Researcher: The target is an HPt domain-containing protein from Zhouia, possibly just one domain of it.

Target sequence: MKYQLDKLNELAAGDQEFIETIVAAFLEEVPGDLNSLKEAIAQEDFDAIYQYAHKLKPNLDLLGMEYAKNSILTIEKEAKGDQNIELIKSLIPDAVVYVDETILELKKDFQL

Starting nanobody, numbered sequentially: EVQLVESGGGLVQPGGSLRLSCAASGRTSSISAMAWFRQAPGQEREFVAGILVEYGLTLYADSVRGRFTNSRDNSKNTLYLQMNSLRAEDTAVYYCAAEVGEYLRPPLRPEELDYWGQGTLVTVSS

A model of the two together, with the target as the first chain:
């Protein structure tokens, strides 16, 4: 299982309707944000890399997607720091695979 | 304290559009979520749309999904609700509400919201 619901369940206080609403919102917005991050990396646009990584980070954290979260955190720090584009480019492919597979699991598990 | 002022309500025909605004003032940096609720006569307030500020996620009630778009202009502390394809059943007083605090709570129920505007009337009628 590539996600954990512990944080989301705690946030929702067991409200299943809220949990499902948040998952639906995640599925609607995160794929686009991830694609924008990939495009920003291809353009070596460090301001955009930072902004999209910053936006993605709390959503990955909320669903306990630790591998992708850690990769995105490193990308975020590099975009504002040393701007090591080769490191950023090396991290993004596996993070994308992780998020894409998690999206499929969420759709299946929540019948969305 | 946070103050919320709604605007943009009015009379519109079915299939029409309106854009509601909610201007927030005061200690707006503490806002964790904002939401639109609506109340038709004889009904309880129902959730319409919300935004989770930290996550940038917009939430929608099923009855408005695909027709309404919720957005926030952080520079002006203003929440917008673009309402398209309006129906008679959308007729209600629309309220802006805000949740403040360090930890996010679900903005789906009225009791979770700390601050409320006075409402703006939307009437959808032929």
């Amino acid at each position: 299982m590539k996600y954990q619901l512990d944080k989301l369940n705690e946030l929702a206080a067991g409200d299943q309707e809220f949990i499902e609403t948040i998952v639906a919102a995640f599925l609607e917005e995160v794929p686009g944000d991830l694609n924008s991050l990939k495009e920003a990396i291809a353009q070596e646009d460090f301001d955009a890399i930072y902004q999209y990584a910053h936006k993605l980070k709390p959503n990955l954290d909320l669903l306990g997607m630790e591998y992708a979260k850690n990769s995105i955190l490193t990308i975020e720090k590099e975009a504002k720091g040393d701007q090591n584009i080769e490191l950023i480019k090396s991290l993004i492919p596996d993070a994308v695979v992780y998020v894409d597979e998690t999206i499929l699991e969420l759709k299946k598990d929540f019948q969305l | 304290e946070v103050q919320l002022v709604e605007s943009g309500g009015g009379l519109v025909q079915p299939g029409g559009s309106l854009r509601l605004s909610c201007a927030a003032s005061g200690r707006t940096s503490s806002i964790s979520a904002m939401a639109w609720f609506r109340q038709a006569p004889g009904q309880e307030r129902e959730f319409v749309a919300g935004i989770l500020v930290e996550y940038g996620l917009t939430l929608y009630a099923d009855s408005v999904r695909g027709r309404f778009t919720n957005s926030r202009d952080n520079s002006k502390n203003t929440l917008y609700l673009q309402m398209n394809s309006l129906r008679a059943e959308d007729t209600a007083v629309y309220y802006c509400a805000a949740e403040v605090g360090e930890y996010l709570r679900p903005p789906l129920r009225p009791e979770e919201l700390d601050y409320w505007g006075q409402g703006t009337l939307v009437t959808v009628s032929s």

Modeller: All structures and binding outcomes here are computed, not measured.

Researcher: The first trial is Y55A/R105K. In the binder's CDR2, Tyr55 rests against target Pro58, Asn59 and Leu62, with a backbone hydrogen bond to Asn59. Arg105 in CDR3 grazes target Leu11. Is the variant predicted to bind more strongly?

Modeller: No, much more weakly, and no reliable pose emerges. Losing the ring probably uncovers a largely nonpolar patch, though Lys105 could also contribute.

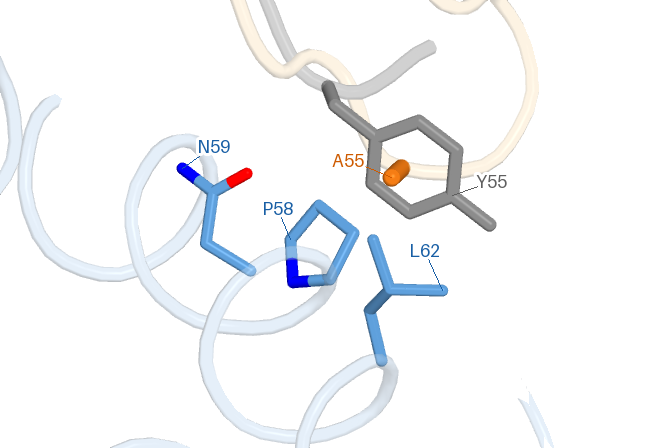
Y55A beside target Pro58, Asn59 and Leu62, with the old side chain gray, the new one orange and target residues blue. Only one of the repeated predictions is pictured each time, with dashes for its possible hydrogen bonds; the text counts only contacts that most of the models share.

Researcher: In L57D/R109K, binder Leu57 lies against target Ala25, Glu29 and Asn59, while Arg109 forms a salt bridge with target Asp15. Stronger or weaker?

Modeller: Far weaker in the prediction, with its placement uncertain. Lysine keeps the positive charge, so the likelier culprit is aspartate, which brings a negative one near Glu29.

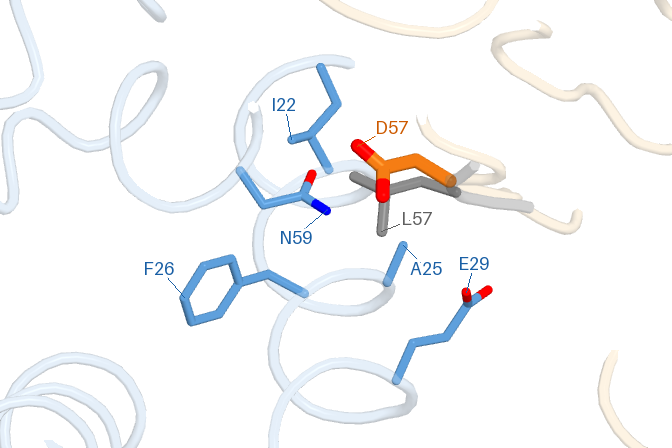
L57D overlaid on the earlier pose, near target Ala25, Glu29 and Asn59.

Researcher: E54L/L59G changes binder Glu54, which brushes target Pro58, and Leu59, which sits on target Thr21. Does it gain or lose affinity?

Modeller: It is predicted to lose a great deal, and has no convincing pose. Glycine may forfeit packing and loosen CDR2, but its effect is confounded with Leu54's.

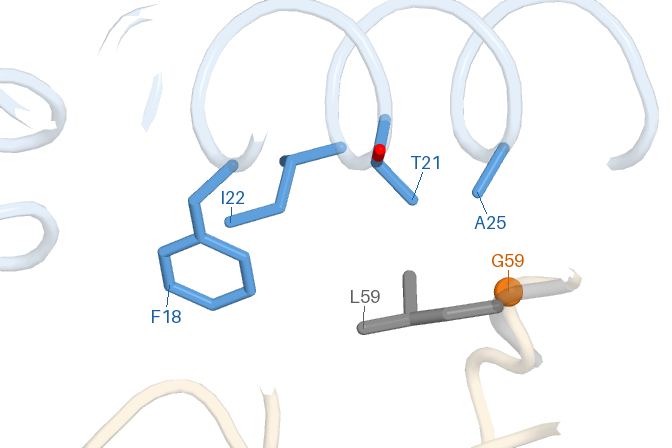
L59G overlaid on the earlier pose, near target Thr21, Ile22 and Ala25.

Researcher: L52Y/R105Y replaces binder Leu52, nestled against target Ile22, and Arg105, at the edge of target Leu11. Is tighter binding expected?

Modeller: No, far weaker binding, without a dependable pose. Either ring might be too bulky for its place.

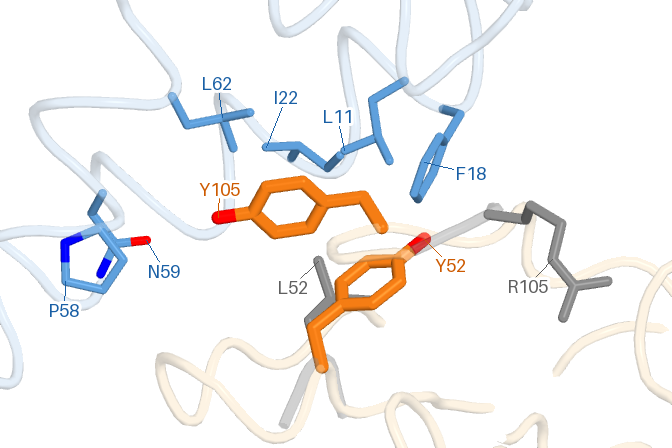
L52Y/R105Y overlaid on the earlier pose, near target Leu11, Phe18 and Ile22.

Researcher: Binder Thr58 hydrogen-bonds to target Glu29 through both backbone and side chain. Is T58F stronger or weaker?

Modeller: Weaker, by prediction, and the pose is doubtful. Phenylalanine has no hydroxyl, and its large ring may sit poorly beside the carboxylate.

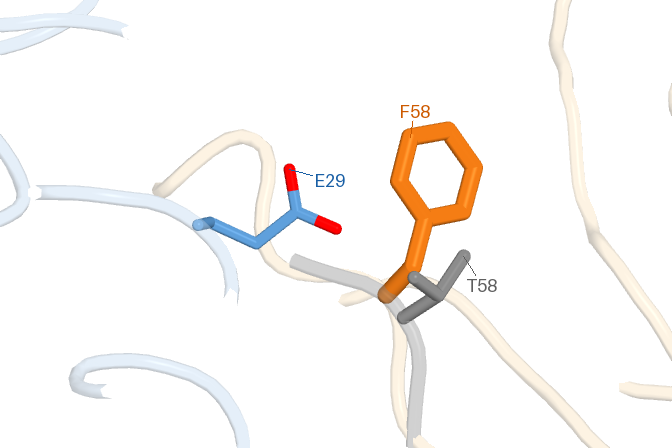
T58F beside target Glu29.

Researcher: L52R/L59P swaps the binder leucines touching target Ile22 and Thr21. Is affinity gained or lost?

Modeller: Predicted affinity falls sharply, with no trustworthy placement. Arginine could bury a charge against Ile22, and proline could distort the backbone.

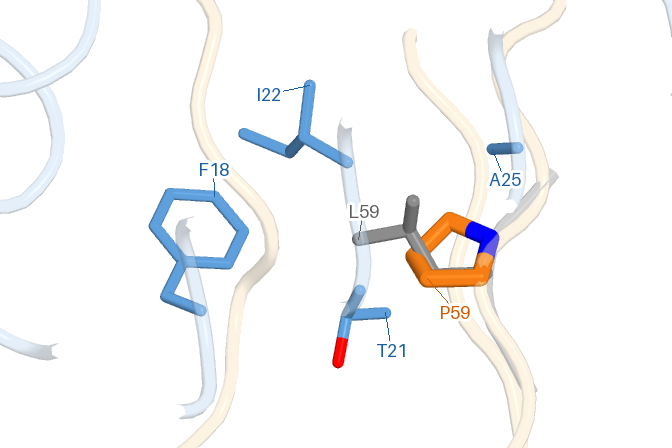
L59P overlaid on the earlier pose, near target Thr21 and Ile22.

Researcher: And L59R alone, at that contact with target Thr21? Does modelled binding strengthen?

Modeller: No, it weakens greatly, and the pose is unresolved. This substitution suffices to do the damage, suggesting that compact, nonpolar leucine suits this helix surface better than a long, charged chain.

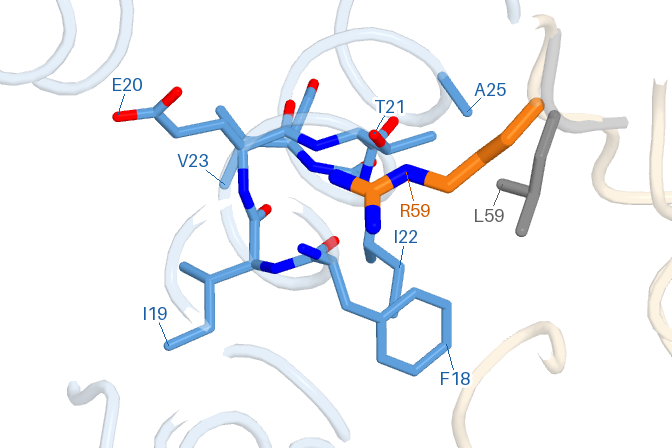
L59R overlaid on the earlier pose, near target Phe18, Thr21 and Ile22.

Researcher: L108T alters a CDR3 leucine that leans on target Phe18. Stronger or weaker?

Modeller: Much stronger in the prediction, so it becomes the working design. Thr108 makes no lasting target contact, but binder Tyr103 now meets target Leu11, and binder Leu104 gains a backbone-to-backbone hydrogen bond with Leu11. The smaller, more polar residue may let CDR3 settle differently.

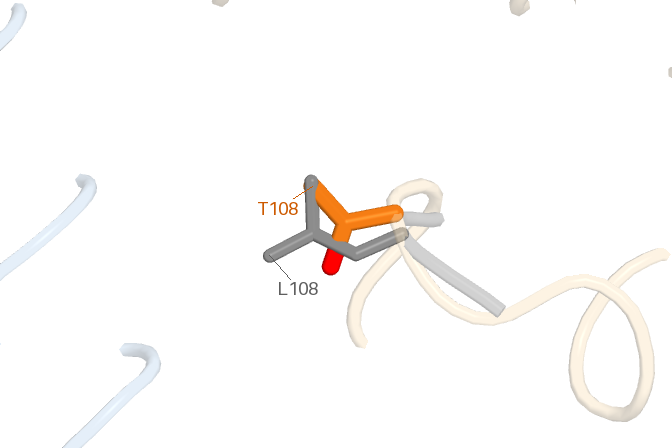
L108T, with the old binder overlaid on the new pose and no target residue close enough to draw.

Researcher: On that design, T58L/P106N replaces binder Thr58, hydrogen-bonded to target Glu29, and Pro106, which lies on target Phe18. Gain or loss?

Modeller: Neither: predicted affinity is about the same, and the working design stays. Leu58 trades the hydrogen bonds for packing against Glu29, and Asn106 still touches Phe18. Binder Leu52 also reaches Phe18, while Tyr103 leaves Leu11. These changes may offset one another.

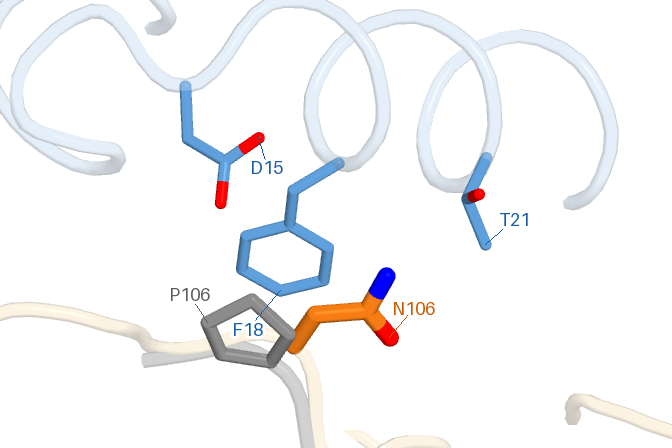
P106N near target Asp15, Phe18 and Thr21.

Researcher: T108E/L113Q changes two CDR3 residues with no persistent target contact. Is it predicted to bind more strongly?

Modeller: Yes, and both substitutions enter the working design. Neither new residue engages the target. Binder Leu52 gains target Phe18, while binder Tyr55 loses a contact it had picked up with target Leu11. Polar side chains may suit these positions, but the contacts don't explain the gain.

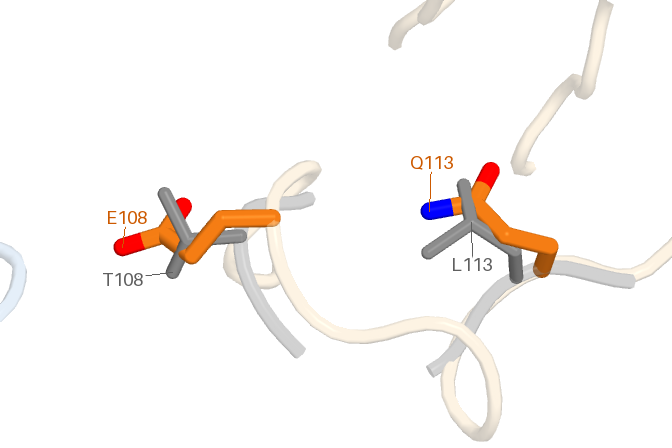
T108E/L113Q, with no target residue close enough to draw.

Researcher: L59R/P106E changes the binder residues resting on target Thr21 and Phe18, respectively. Stronger or weaker than the working design?

Modeller: Predicted to be far weaker, with no credible pose. Arg59 was already damaging alone, so this says little about Glu106.

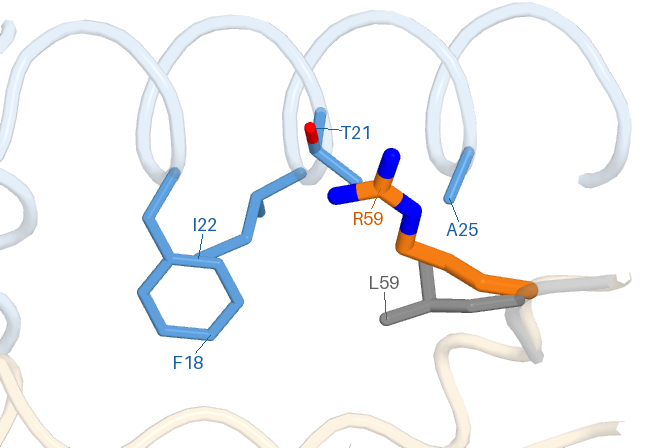
L59R overlaid on the earlier pose, near target Phe18, Thr21 and Ala25.

Researcher: In Y55L/L57I, binder Tyr55 covers target Pro58, Asn59 and Leu62, and Leu57 currently touches target Ala25 and Asn59. What happens to affinity?

Modeller: It drops steeply in the model. Leu55 keeps Pro58, Leu62 and the backbone hydrogen bond but no longer packs against Asn59, while Ile57 retains both partners. The broad ring may matter, although isoleucine's different branching could also hurt.

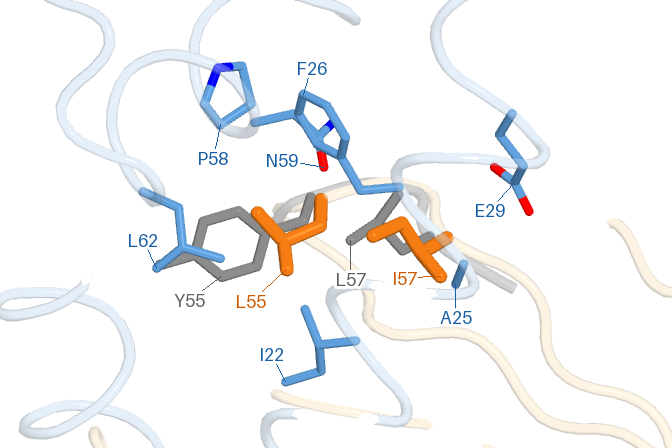
Y55L/L57I near target Ala25, Pro58, Asn59 and Leu62.

Researcher: L59K/R109E replaces binder Leu59, on target Thr21, and Arg109, now only skimming target Asp15 and Glu17. Is stronger binding predicted?

Modeller: No, much weaker. Lys59 still reaches Thr21, but Glu109 has no stable contact, and binder Thr58 loses both hydrogen bonds to target Glu29. Lysine may unsettle CDR2, and the acidic pair probably repels Glu109.

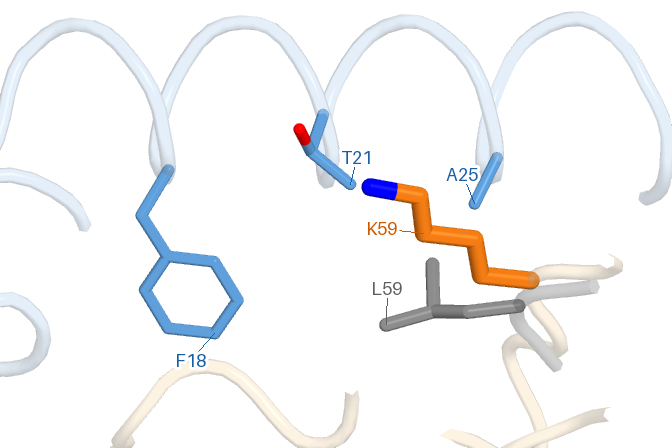
L59K near target Phe18, Thr21 and Ala25.

Researcher: L59F/L104A changes that leucine on target Thr21, plus binder Leu104, which touches target Leu11 and Phe18 and hydrogen-bonds to Leu11's backbone. Stronger or weaker?

Modeller: Far weaker, as computed. Yet Phe59 adds target Ile22 and Ala25, and Ala104 keeps the same partners. Binder Tyr55 and Tyr103 also gain target Leu11 and Glu10, respectively. The contacts don't account for the drop; perhaps the ring crowds the helix, or alanine fills too little space.

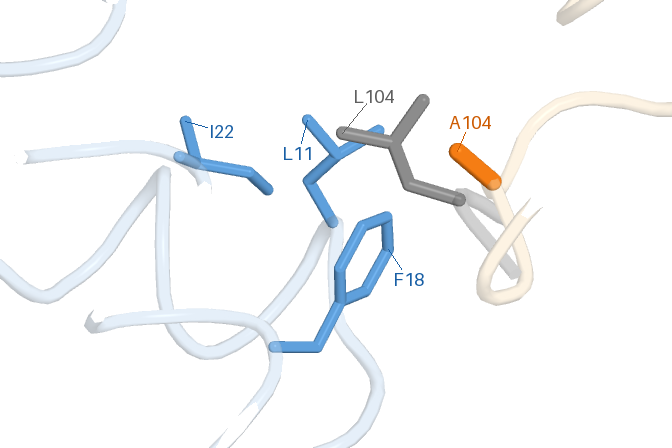
L104A near target Leu11, Phe18 and Ile22.

Researcher: T58P/R105G replaces binder Thr58, with its hydrogen bonds to target Glu29, and Arg105, now just grazing target Phe18. Does it gain or lose affinity?

Modeller: It loses predicted affinity. Pro58 touches Glu29 but cannot donate hydrogen bonds, and Gly105 remains marginal. Binder Tyr55 gains target Leu11, but Leu52 loses Phe18 and Tyr103 loses Leu11. Since the Leu58 variant held level without those bonds, altered backbone shape or flexibility may be involved.

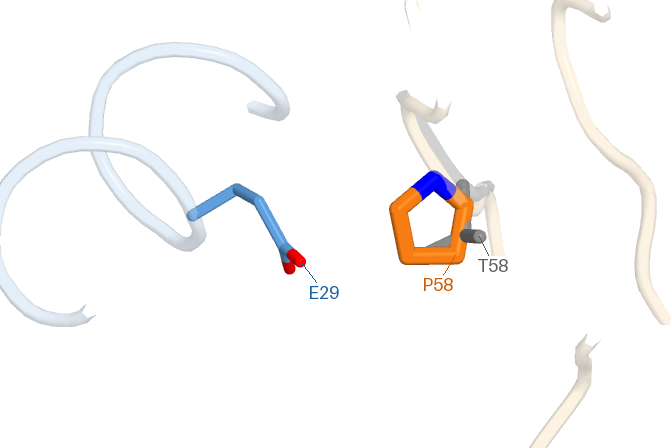
T58P beside target Glu29.

Researcher: E99I/Y103L changes CDR3's Glu99, which has no regular target contact, and Tyr103, which rests on target Leu11. Is it expected to bind more strongly?

Modeller: Yes, and both substitutions are kept. Ile99 stays off the target and Leu103 keeps Leu11, while binder Leu104 loses target Phe18. Leucine may fit Leu11 better, or removing a negative charge may help against this acidic target; the trial cannot separate them.

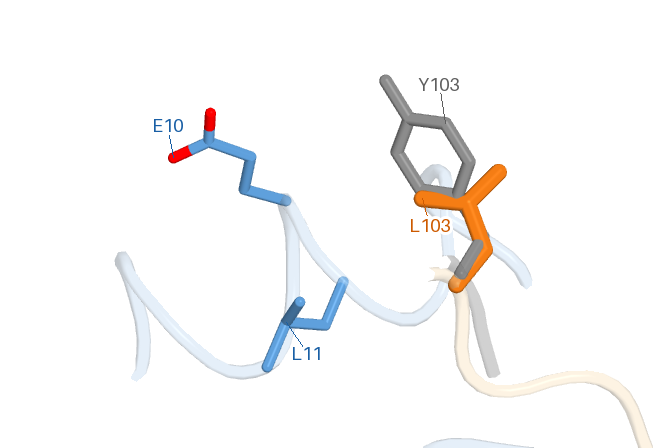
Y103L beside target Glu10 and Leu11.

Researcher: Which design is best overall?

Modeller: That last one, carrying E99I/Y103L/L108E/L113Q. It is predicted to bind far more strongly than the starting nanobody, with a confidently modelled interface.

Final sequence: EVQLVESGGGLVQPGGSLRLSCAASGRTSSISAMAWFRQAPGQEREFVAGILVEYGLTLYADSVRGRFTNSRDNSKNTLYLQMNSLRAEDTAVYYCAAIVGELLRPPERPEEQDYWGQGTLVTVSS

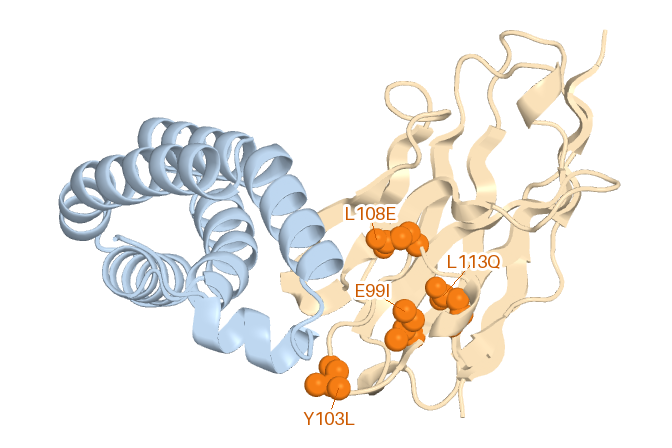
The final complex, with the target pale blue, the binder pale orange and side chains that differ from the start as orange spheres.

Researcher: What does this target want from a binder?

Modeller: The predictions favor nonpolar packing against its helices, with polar contacts alongside. In CDR2, that means Leu52 on target Phe18 and Ile22, an aromatic Tyr55 over target Pro58, Asn59 and Leu62, Leu57 by target Ala25, Glu29 and Asn59, and Leu59 on target Thr21. Binder Thr58 hydrogen-bonds to Glu29, though leucine was tolerated there in one pairing.

In CDR3, they favor Leu103 and Leu104 on target Leu11, with the backbone hydrogen bond from 104, Pro106 and Pro107 on target Phe18, and a positive Arg109 bridging to target Asp15 and Glu17. Position 108 does better polar and off the target.

They disfavor shrinking Tyr55, putting charge in place of the CDR2 leucines, phenylalanine or proline at binder position 58, and an acid at 109. Every variant replacing Leu59 fares far worse. Most of these warnings come from paired substitutions, so only those against T58F and L59R rest on isolated changes.